Substitutions in a minibinder against bacterial ribulose-6-phosphate epimerase

This site on bacterial ribulose-6-phosphate epimerase combines an exposed strand edge, aromatic and aliphatic side chains, and scattered charges. A binder has to satisfy backbone hydrogen bonds and cover greasy surface without stranding polar groups away from water. All structures and binding effects here are computed, not measured.

Target sequence: MANFIIELSIHAEVLNGLAFRLIDKIHDAGLKAGVVLNPETPVSTIFPYIDLLDKVTIMTVDPGFAGQRFLESTLYKIQELRQLRVQNGYHYIIEMDGSSSRKTFKQIDVAGPDIYVIGRSGLFGLDDDIAKAWDICSRDYEEMTGKTMPIK

Starting binder, 66 residues: RRPLFAIDVVATAEAAERVREELSKAARVDIFPVGKSSDGRPIYRFIVPPPDMDDDDVIAASAVVV

A model of the two together, with the target as the first chain:
């Protein structure tokens, strides 16, 4: 068995009044608890249980289709979550998911999530050789943000 | 401070390990099983941390901790 326990993330929109019970069950199982917010869902939706969360994921695209348009307005939720975390001493990490690539790296960086989920447009589609794809992705990130990426 | 990058891949364990090996030529990478897709295939998450992060800190920073 792997010595690493996976967090469980659930869309906030489907918790249907069971948030405290489900979060408790996840923690009792030795796991981290997260929630996912779809683009239209405000951060205020999770306020009742936000202090219990270990991760919040902000969808930056509509989850119905691959290659979807990046929704810039969702970035304000990342900034809000960062401010709330500092102001209240919350412990969640902030993940973004949707169209991380050269075109969006700067905007995402300004918003400041802790985790970028990256896929075809930002990584896999850049080269058939994943190591070369990573080198291109790293250069893109450094160029667009001015920040250093991992080197081997 | 720089972010972690995460990559979620639906793959067999063998295919996922091959991806990890290839990616490790360019970056420090950790791999974690994270469940199964709706059709029952395994999902693996690859974590690529900032270059100066300790292994223990990578585990703690991923939001998935043992």
């Amino acid at each position: 068995m792997a010595n690493f326990i996976i967090e469980l993330s659930i869309h906030a929109e489907v918790l249907n009044g069971l948030a405290f019970r489900l979060i408790d069950k996840i923690h009792d199982a030795g796991l981290k608890a997260g929630v996912v917010l779809n683009p239209e869902t405000p951060v205020s939706t999770i306020f009742p249980y936000i202090d219990l969360l270990d991760k919040v994921t902000i969808m930056t695209v509509d989850p119905g289709f691959a290659g979807q348009r990046f929704l810039e307005s969702t970035l304000y939720k990342i900034q809000e979550l960062r401010q709330l975390r500092v102001q209240n001493g919350y412990h969640y990490i902030i993940e973004m998911d949707g169209s991380s690539s050269r075109k969006t790296f700067k905007q995402i960086d300004v918003a400041g999530p802790d985790i970028y989920v990256i896929g075809r447009s930002g990584l896999f589609g850049l080269d058939d050789d994943i190591a070369k794809a990573w080198d291109i992705c790293s250069r893109d990130y450094e160029e667009m943000t001015g920040k250093t990426m991992p080197i081997k | 401070r720089r972010p972690l990058f995460a990559i979620d891949v639906v793959a067999t364990a063998e295919a996922a390990e091959r991806v990890r090996e290839e990616l490790s030529k360019a970056a420090r990478v950790d791999i974690f099983p994270v469940g199964k897709s709706s059709d029952g295939r395994p999902i693996y998450r690859f974590i690529v941390p900032p270059p100066d992060m300790d292994d223990d800190d990578v585990i703690a920073a991923s939001a998935v901790v043992v």

The binder's first strand pairs with the target's backbone at Asp114, Tyr116 and Ile118, and its first helix lies against target Ile130, Ala131 and Trp134. Every substitution is in the binder. Each mutant is built on and compared with the baseline, the best design so far.

Mutant 1. With p.Glu22Ser + p.Arg45Gln + p.Pro49Val, predicted affinity is lower. Ser22 removes a negative charge near target Asp129 but gives up packing against Ile130. Neutral Gln45 loses the salt bridge to target Glu95, while position 49 only grazes target Pro150 either way. Binder Phe5 also parts from target Phe105. The lost contacts probably outweigh any relief from repulsion, though no substitution is isolated.

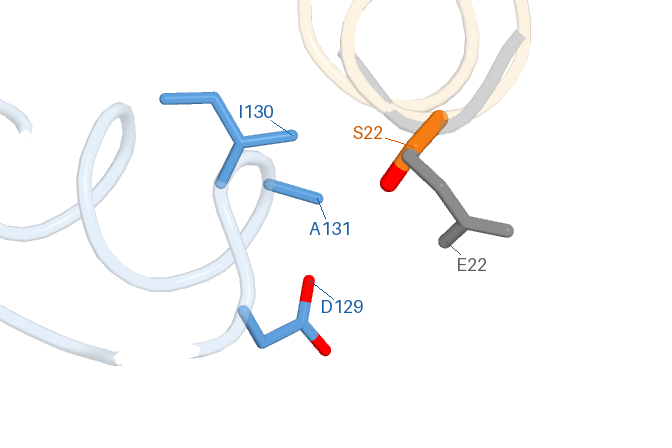
The p.Glu22Ser site near target Asp129, Ile130 and Ala131, with the old side chain gray, the new one orange and target residues blue. Only one of the repeated predictions is pictured each time, with dashes for its possible hydrogen bonds; the discussion ignores those that don't recur across predictions.

Mutant 2. The combination p.Pro51Val + p.Ser62Thr + p.Val64Ile is predicted to be tolerated, with no clear gain. Val51 lets go of target Pro150, Thr62 brushes target Glu7 and Lys55, and Ile64 brushes target Glu7 and Ser9. The proline's contact seems dispensable in this combination.

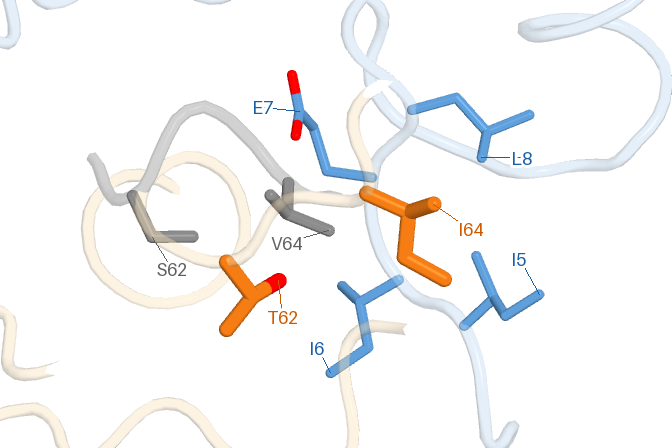
The p.Val64Ile and p.Ser62Thr sites beside target Ile5, Ile6, Glu7 and Leu8, with the old binder overlaid on the new pose.

Mutant 3. Computed binding holds level with p.Phe32Ser + p.Val64Glu. Small, polar Ser32 keeps little of the ring's contact with target Phe4. Glu64, replacing a barely engaged valine, forms backbone hydrogen bonds with target Glu7 and Ser9 and rests on Leu8. Binder Ile59 and Ala61 also reach target Lys32 and Lys55, respectively. Gains and losses may cancel, or both regions may matter little.

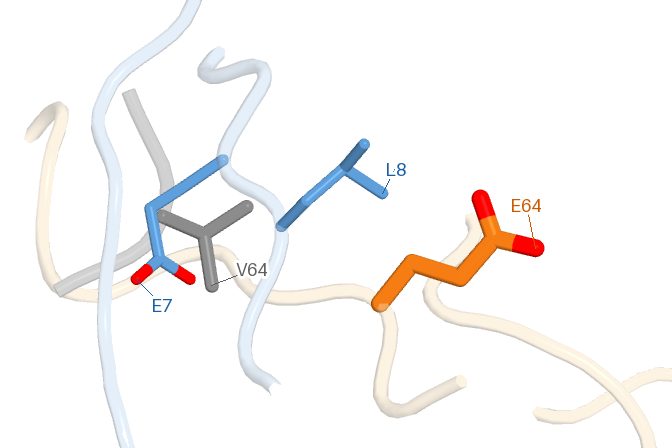
The p.Val64Glu site with target Glu7 and Leu8, the old binder superposed on the new pose.

Mutant 4. Together, p.Ala6Thr + p.Pro51Ser + p.Ile59Val are predicted to be damaging. Thr6 keeps the backbone hydrogen bonds to target Tyr116 and Ile118. Ser51 loosens the contact with target Pro150, and position 59 has no lasting partner before or after. The bridge from binder Arg45 to target Glu95 disappears, perhaps because the branched threonine disturbs its surroundings.

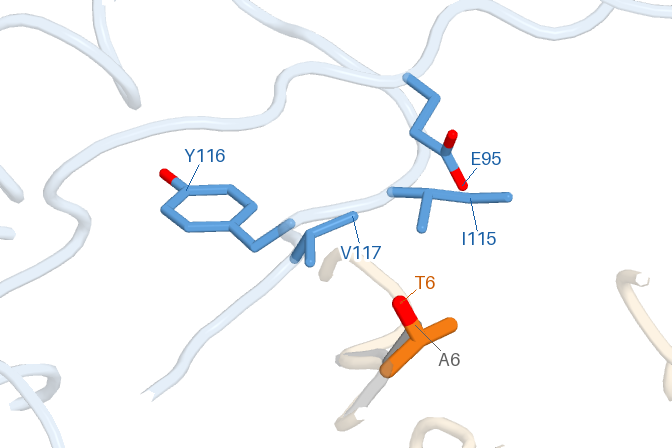
The p.Ala6Thr site among target Glu95, Ile115, Tyr116 and Val117.

Mutant 5. For p.Ala6Met + p.Phe32Ala, computed binding goes down. Met6 retains the strand pairing and adds packing against target Ile115 and Val117, while Ala32 abandons target Phe4. Binder Ala26 leaves target Ala131, and Arg45 again loses target Glu95. Mutant 3 managed without the ring at 32, so suspicion falls on position 6: both larger residues there coincide with a broken salt bridge, although neither is tested alone.

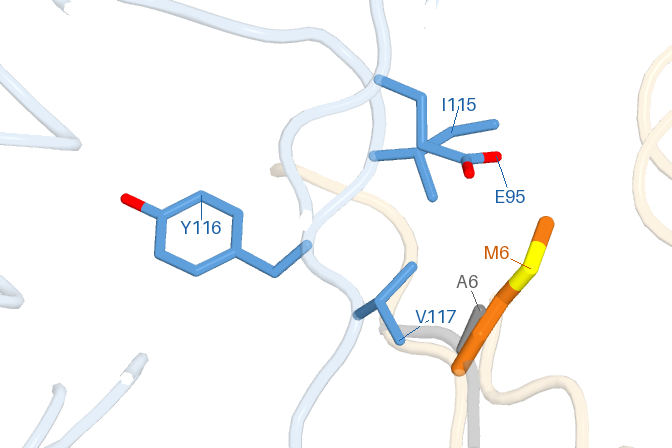
The p.Ala6Met site with target Glu95, Ile115, Tyr116 and Val117.

Mutant 6. With p.Val19Ile + p.Phe46Leu + p.Ala63Pro, predicted affinity is higher. Position 19 still only skims target Ile130, and position 46 stays off the interface. Pro63 keeps a faint contact with target Glu7 and drops one with Lys55. These contacts do not explain the gain; better internal packing or a stiffer tail might. All three substitutions enter the baseline.

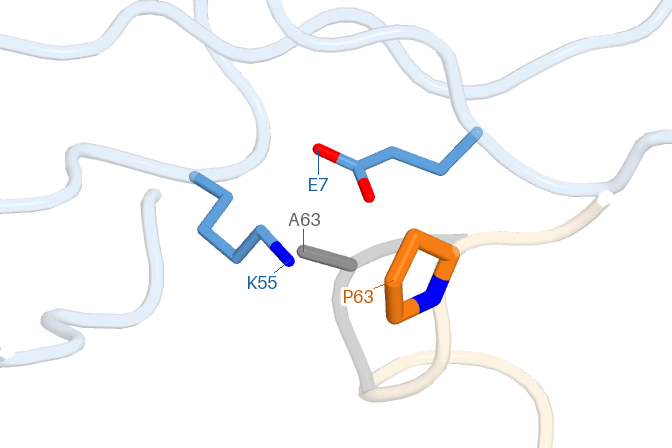
The p.Ala63Pro site near target Glu7 and Lys55, with the old binder overlaid on the new pose.

Mutant 7. The set p.Phe5Val + p.Ile7Glu + p.Glu22Pro is predicted to be severely damaging, and no reliable complex emerges. In the baseline, binder Phe5 nestles among target Phe105, Tyr116, Ile118, Trp134, Tyr141 and Met149, and binder Ile7 covers target Leu123 and Phe124. Valine would underfill the first site, glutamate would put charge on the second, and proline could distort the binder's first helix. Any of these might be responsible.

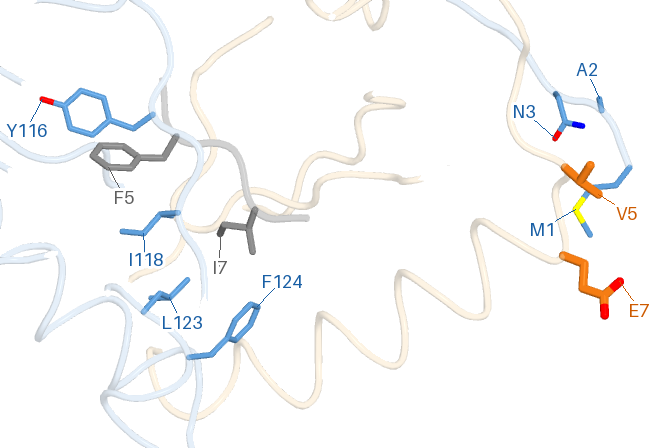
The p.Phe5Val and p.Ile7Glu sites with target residues including Tyr116, Ile118, Leu123 and Phe124, the mutant placed on the earlier design's pose.

Mutant 8. On its own, p.Ala27Phe sends computed binding sharply down. The alanine sits against target Trp134; the ring keeps that partner and adds target Ile151. Binder Ile7 also reaches the tryptophan, but binder Ala26 loses target Ala131 and Trp134, and binder Ser24 loses its hydrogen bond to target Lys152. The likely reading is that a bulky group wedges the helix away where a methyl allows close approach.

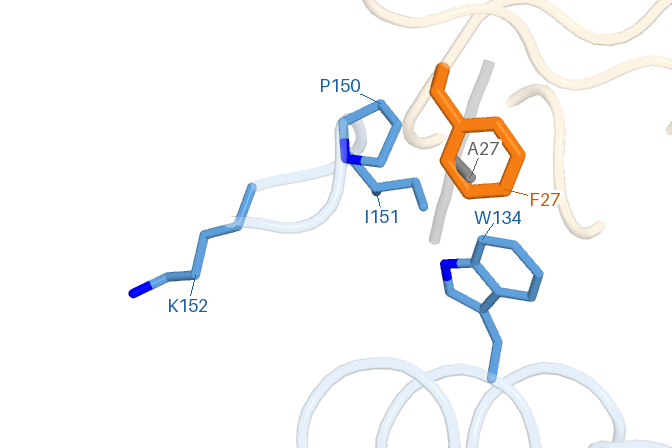
The p.Ala27Phe site beside target Trp134, Pro150, Ile151 and Lys152.

Mutant 9. With p.Val64Thr, predicted affinity is essentially unchanged. The valine grazes target Ile6 and Glu7, whereas threonine settles on Ile6 and pairs its backbone with target Ile5. As in mutant 3, extra tail contacts bring no evident benefit, and the baseline keeps valine.

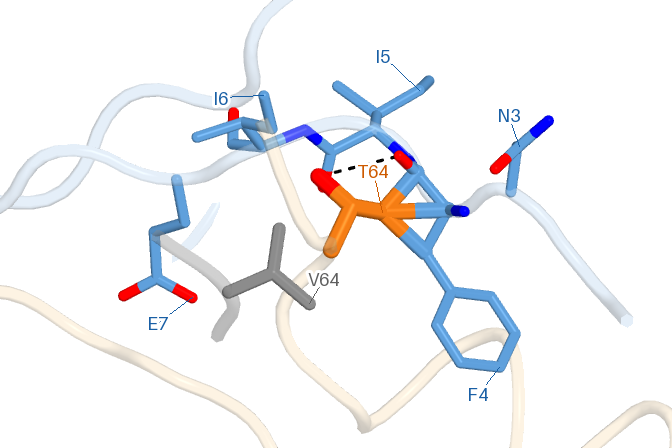
The p.Val64Thr site along target Asn3 to Glu7, with the old binder superposed on the new pose.

Mutant 10. For p.Phe5Tyr + p.Ala26Trp, predicted affinity is far lower, and the binder finds no dependable placement. Tyrosine would bring a hydroxyl into the largely nonpolar pocket around binder Phe5. Tryptophan would need much more room than alanine takes against target Ala131 and Trp134. Crowding is plausible at either position, and the pair cannot separate them.

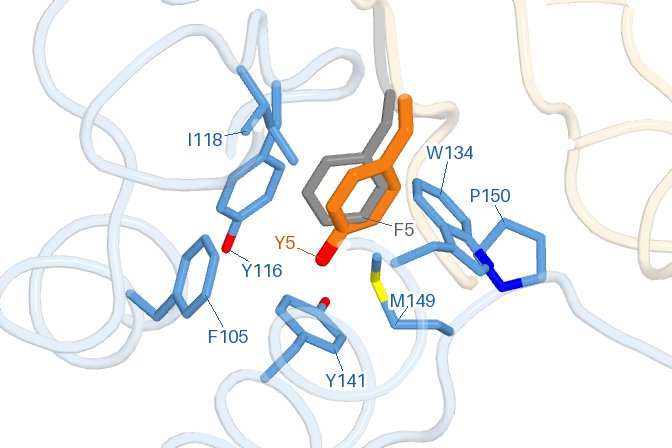
The p.Phe5Tyr site among target Phe105, Tyr116, Ile118, Trp134, Tyr141, Met149 and Pro150.

Mutant 11. The single substitution p.Arg28Tyr is predicted to be neutral. Both side chains make only glancing contact with target Ile151 and Lys152, so this loop position appears to need neither the charge nor the ring.

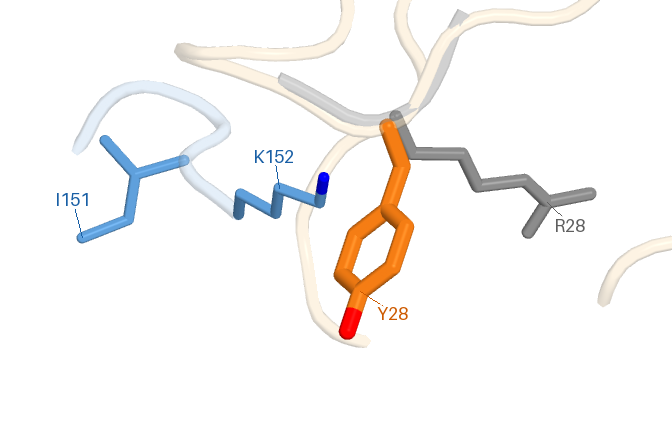
The p.Arg28Tyr site near target Ile151 and Lys152.

Mutant 12. Computed binding goes up with p.Val10Thr + p.Ile47Val. Neither strand position has a persistent target contact before or after, so the interface offers no explanation. An effect on the binder's own sheet is possible. Both substitutions are carried forward.

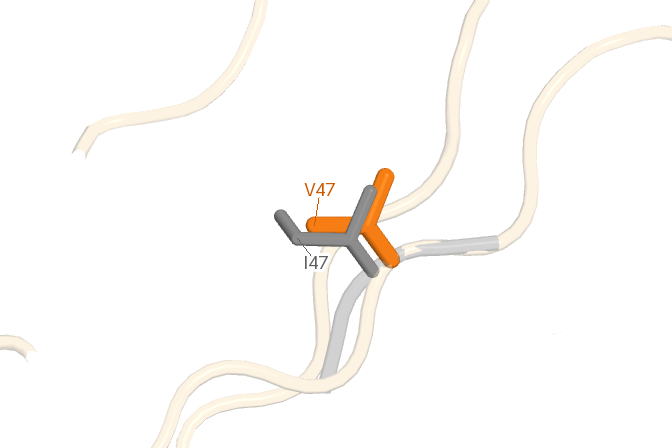
The p.Ile47Val site, with no target residue near enough to be drawn.

Mutant 13. With p.Val65Ala, computed binding stays about where it was. The valine has no regular partner and alanine merely brushes target Ser9, consistent with a loosely held tail. The baseline is unchanged.

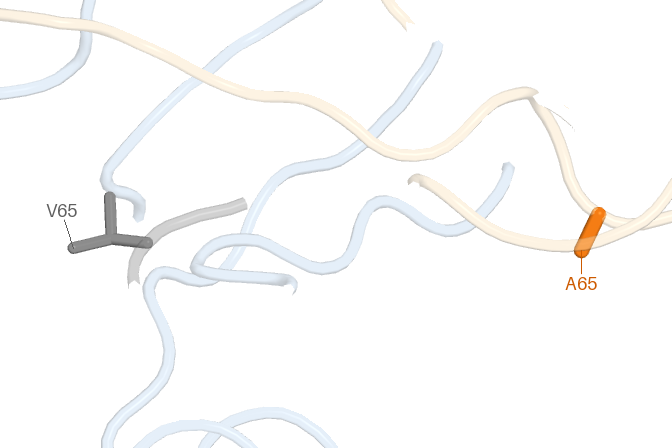
The p.Val65Ala site, with the old binder overlaid on the new pose and no target residue within drawing range.

Mutant 14. With p.Val9Thr alone, predicted affinity is lower. Valine packs against target Phe124, and threonine loses that contact, although binder Glu22 regains target Ile130. The two side chains have nearly the same shape, suggesting that a hydroxyl in place of a methyl suits this hydrophobic neighborhood poorly.

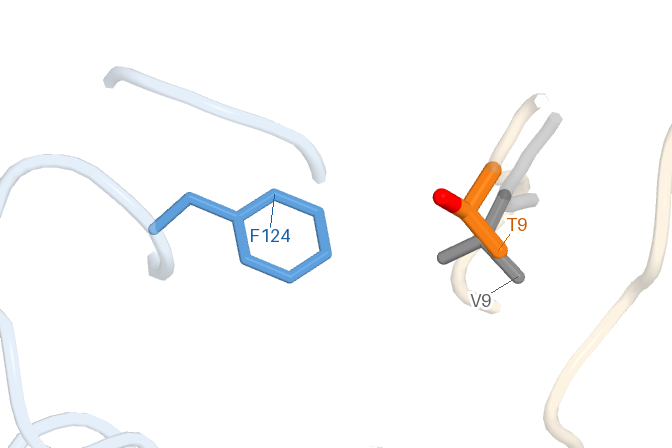
The p.Val9Thr site next to target Phe124.

Mutant 15. Under p.Pro3Ala + p.Phe5Met, computed binding goes down steeply. Ala3 keeps target Tyr116 but trades Tyr141 for Asp114. Met5 reaches the ring's former partners except target Phe105. Binder Arg2 loses packing against target Thr148, while binder Val48 gains target Pro150. A flexible chain probably fills the pocket less well than a flat ring, and losing proline may loosen the approach to the strand. Their shares are unresolved.

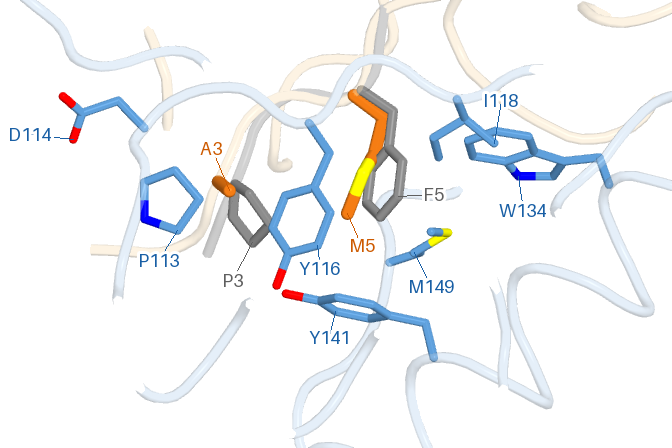
The p.Phe5Met and p.Pro3Ala sites with target residues including Asp114, Tyr116, Ile118, Trp134, Tyr141 and Met149.

Mutant 16. By itself, p.Arg2Phe is predicted to be advantageous. Arginine hydrogen-bonds to target Thr148 and lies against it; phenylalanine instead spreads across target Tyr141, Thr148, Met149 and Pro150. Covering this mostly nonpolar patch seems worth more than the exposed hydrogen bonds. The gain comes despite binder Ser24, Ala26 and Pro33 losing target Lys152, Trp134 and Phe4, respectively, so the first two losses alone are unlikely to explain mutant 8. Phe2 joins the baseline.

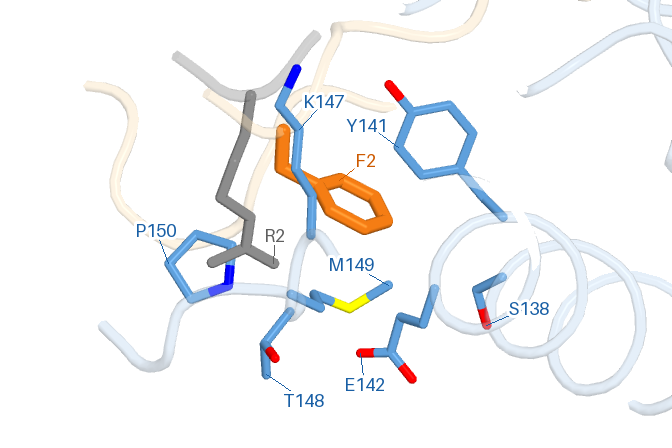
The p.Arg2Phe site among target Ser138, Tyr141, Glu142 and Lys147 to Pro150.

Mutant 17. For p.Asp54Pro + p.Val64Thr, predicted affinity is higher. Position 54 has no stable target contact with either residue. Position 64 moves from grazing target His11 to resting on Lys32, which also hydrogen-bonds to the backbone of binder Ile59, Ala60 and Ser62. Binder Leu4 loses its pairing with target Asp114, and binder Val9 leaves target Phe124, so that contact is not indispensable. Threonine alone was neutral on an earlier baseline, hinting that proline helps orient the tail, but proline is never isolated. Both are kept.

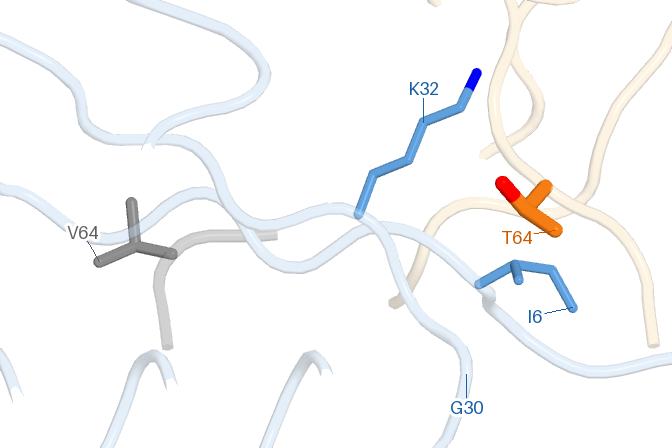
The p.Val64Thr site with target Ile6, Gly30 and Lys32, the old binder superposed on the new pose.

Mutant 17 is the best design overall, with a confidently modelled interface and far higher predicted affinity than the start. It carries p.Arg2Phe + p.Val10Thr + p.Val19Ile + p.Phe46Leu + p.Ile47Val + p.Asp54Pro + p.Ala63Pro + p.Val64Thr.

Final binder: RFPLFAIDVTATAEAAERIREELSKAARVDIFPVGKSSDGRPIYRLVVPPPDMPDDDVIAASPTVV

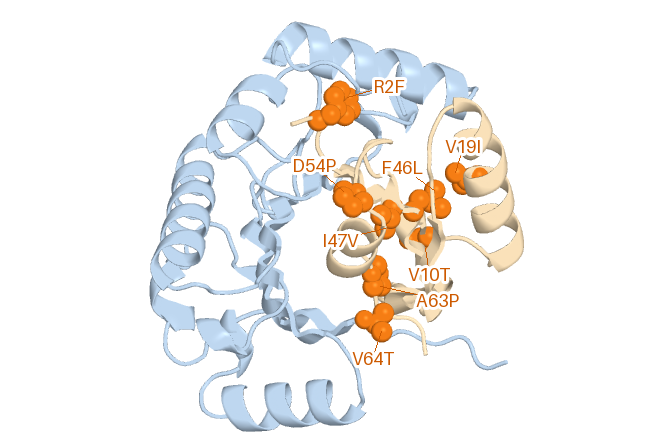
The whole final complex, with the target pale blue, the binder pale orange and side chains that differ from the start as orange spheres.

The predictions favor a binder whose Leu4 and Ala6 pair with the target strand at Tyr116 and Ile118, flanked by hydrophobic side chains. Binder Phe5 fills the aromatic pocket, Pro3 meets target Tyr116 and Tyr141, Ile7 covers target Leu123 and Phe124, and Phe2 covers the patch around target Met149. Binder Leu23 and a small Ala27 lie against target Trp134, and binder Arg45 pairs with target Glu95.

The clearest things to avoid are bulk at binder position 27 and polarity at 9. Replacing Phe5 or Arg45, enlarging Ala6 or Ala26, and charging position 7 also look unfavorable, though these appear only in combinations. Binder positions 28, 64 and 65 accept variation, and some predicted gains come from positions that scarcely meet the target at all.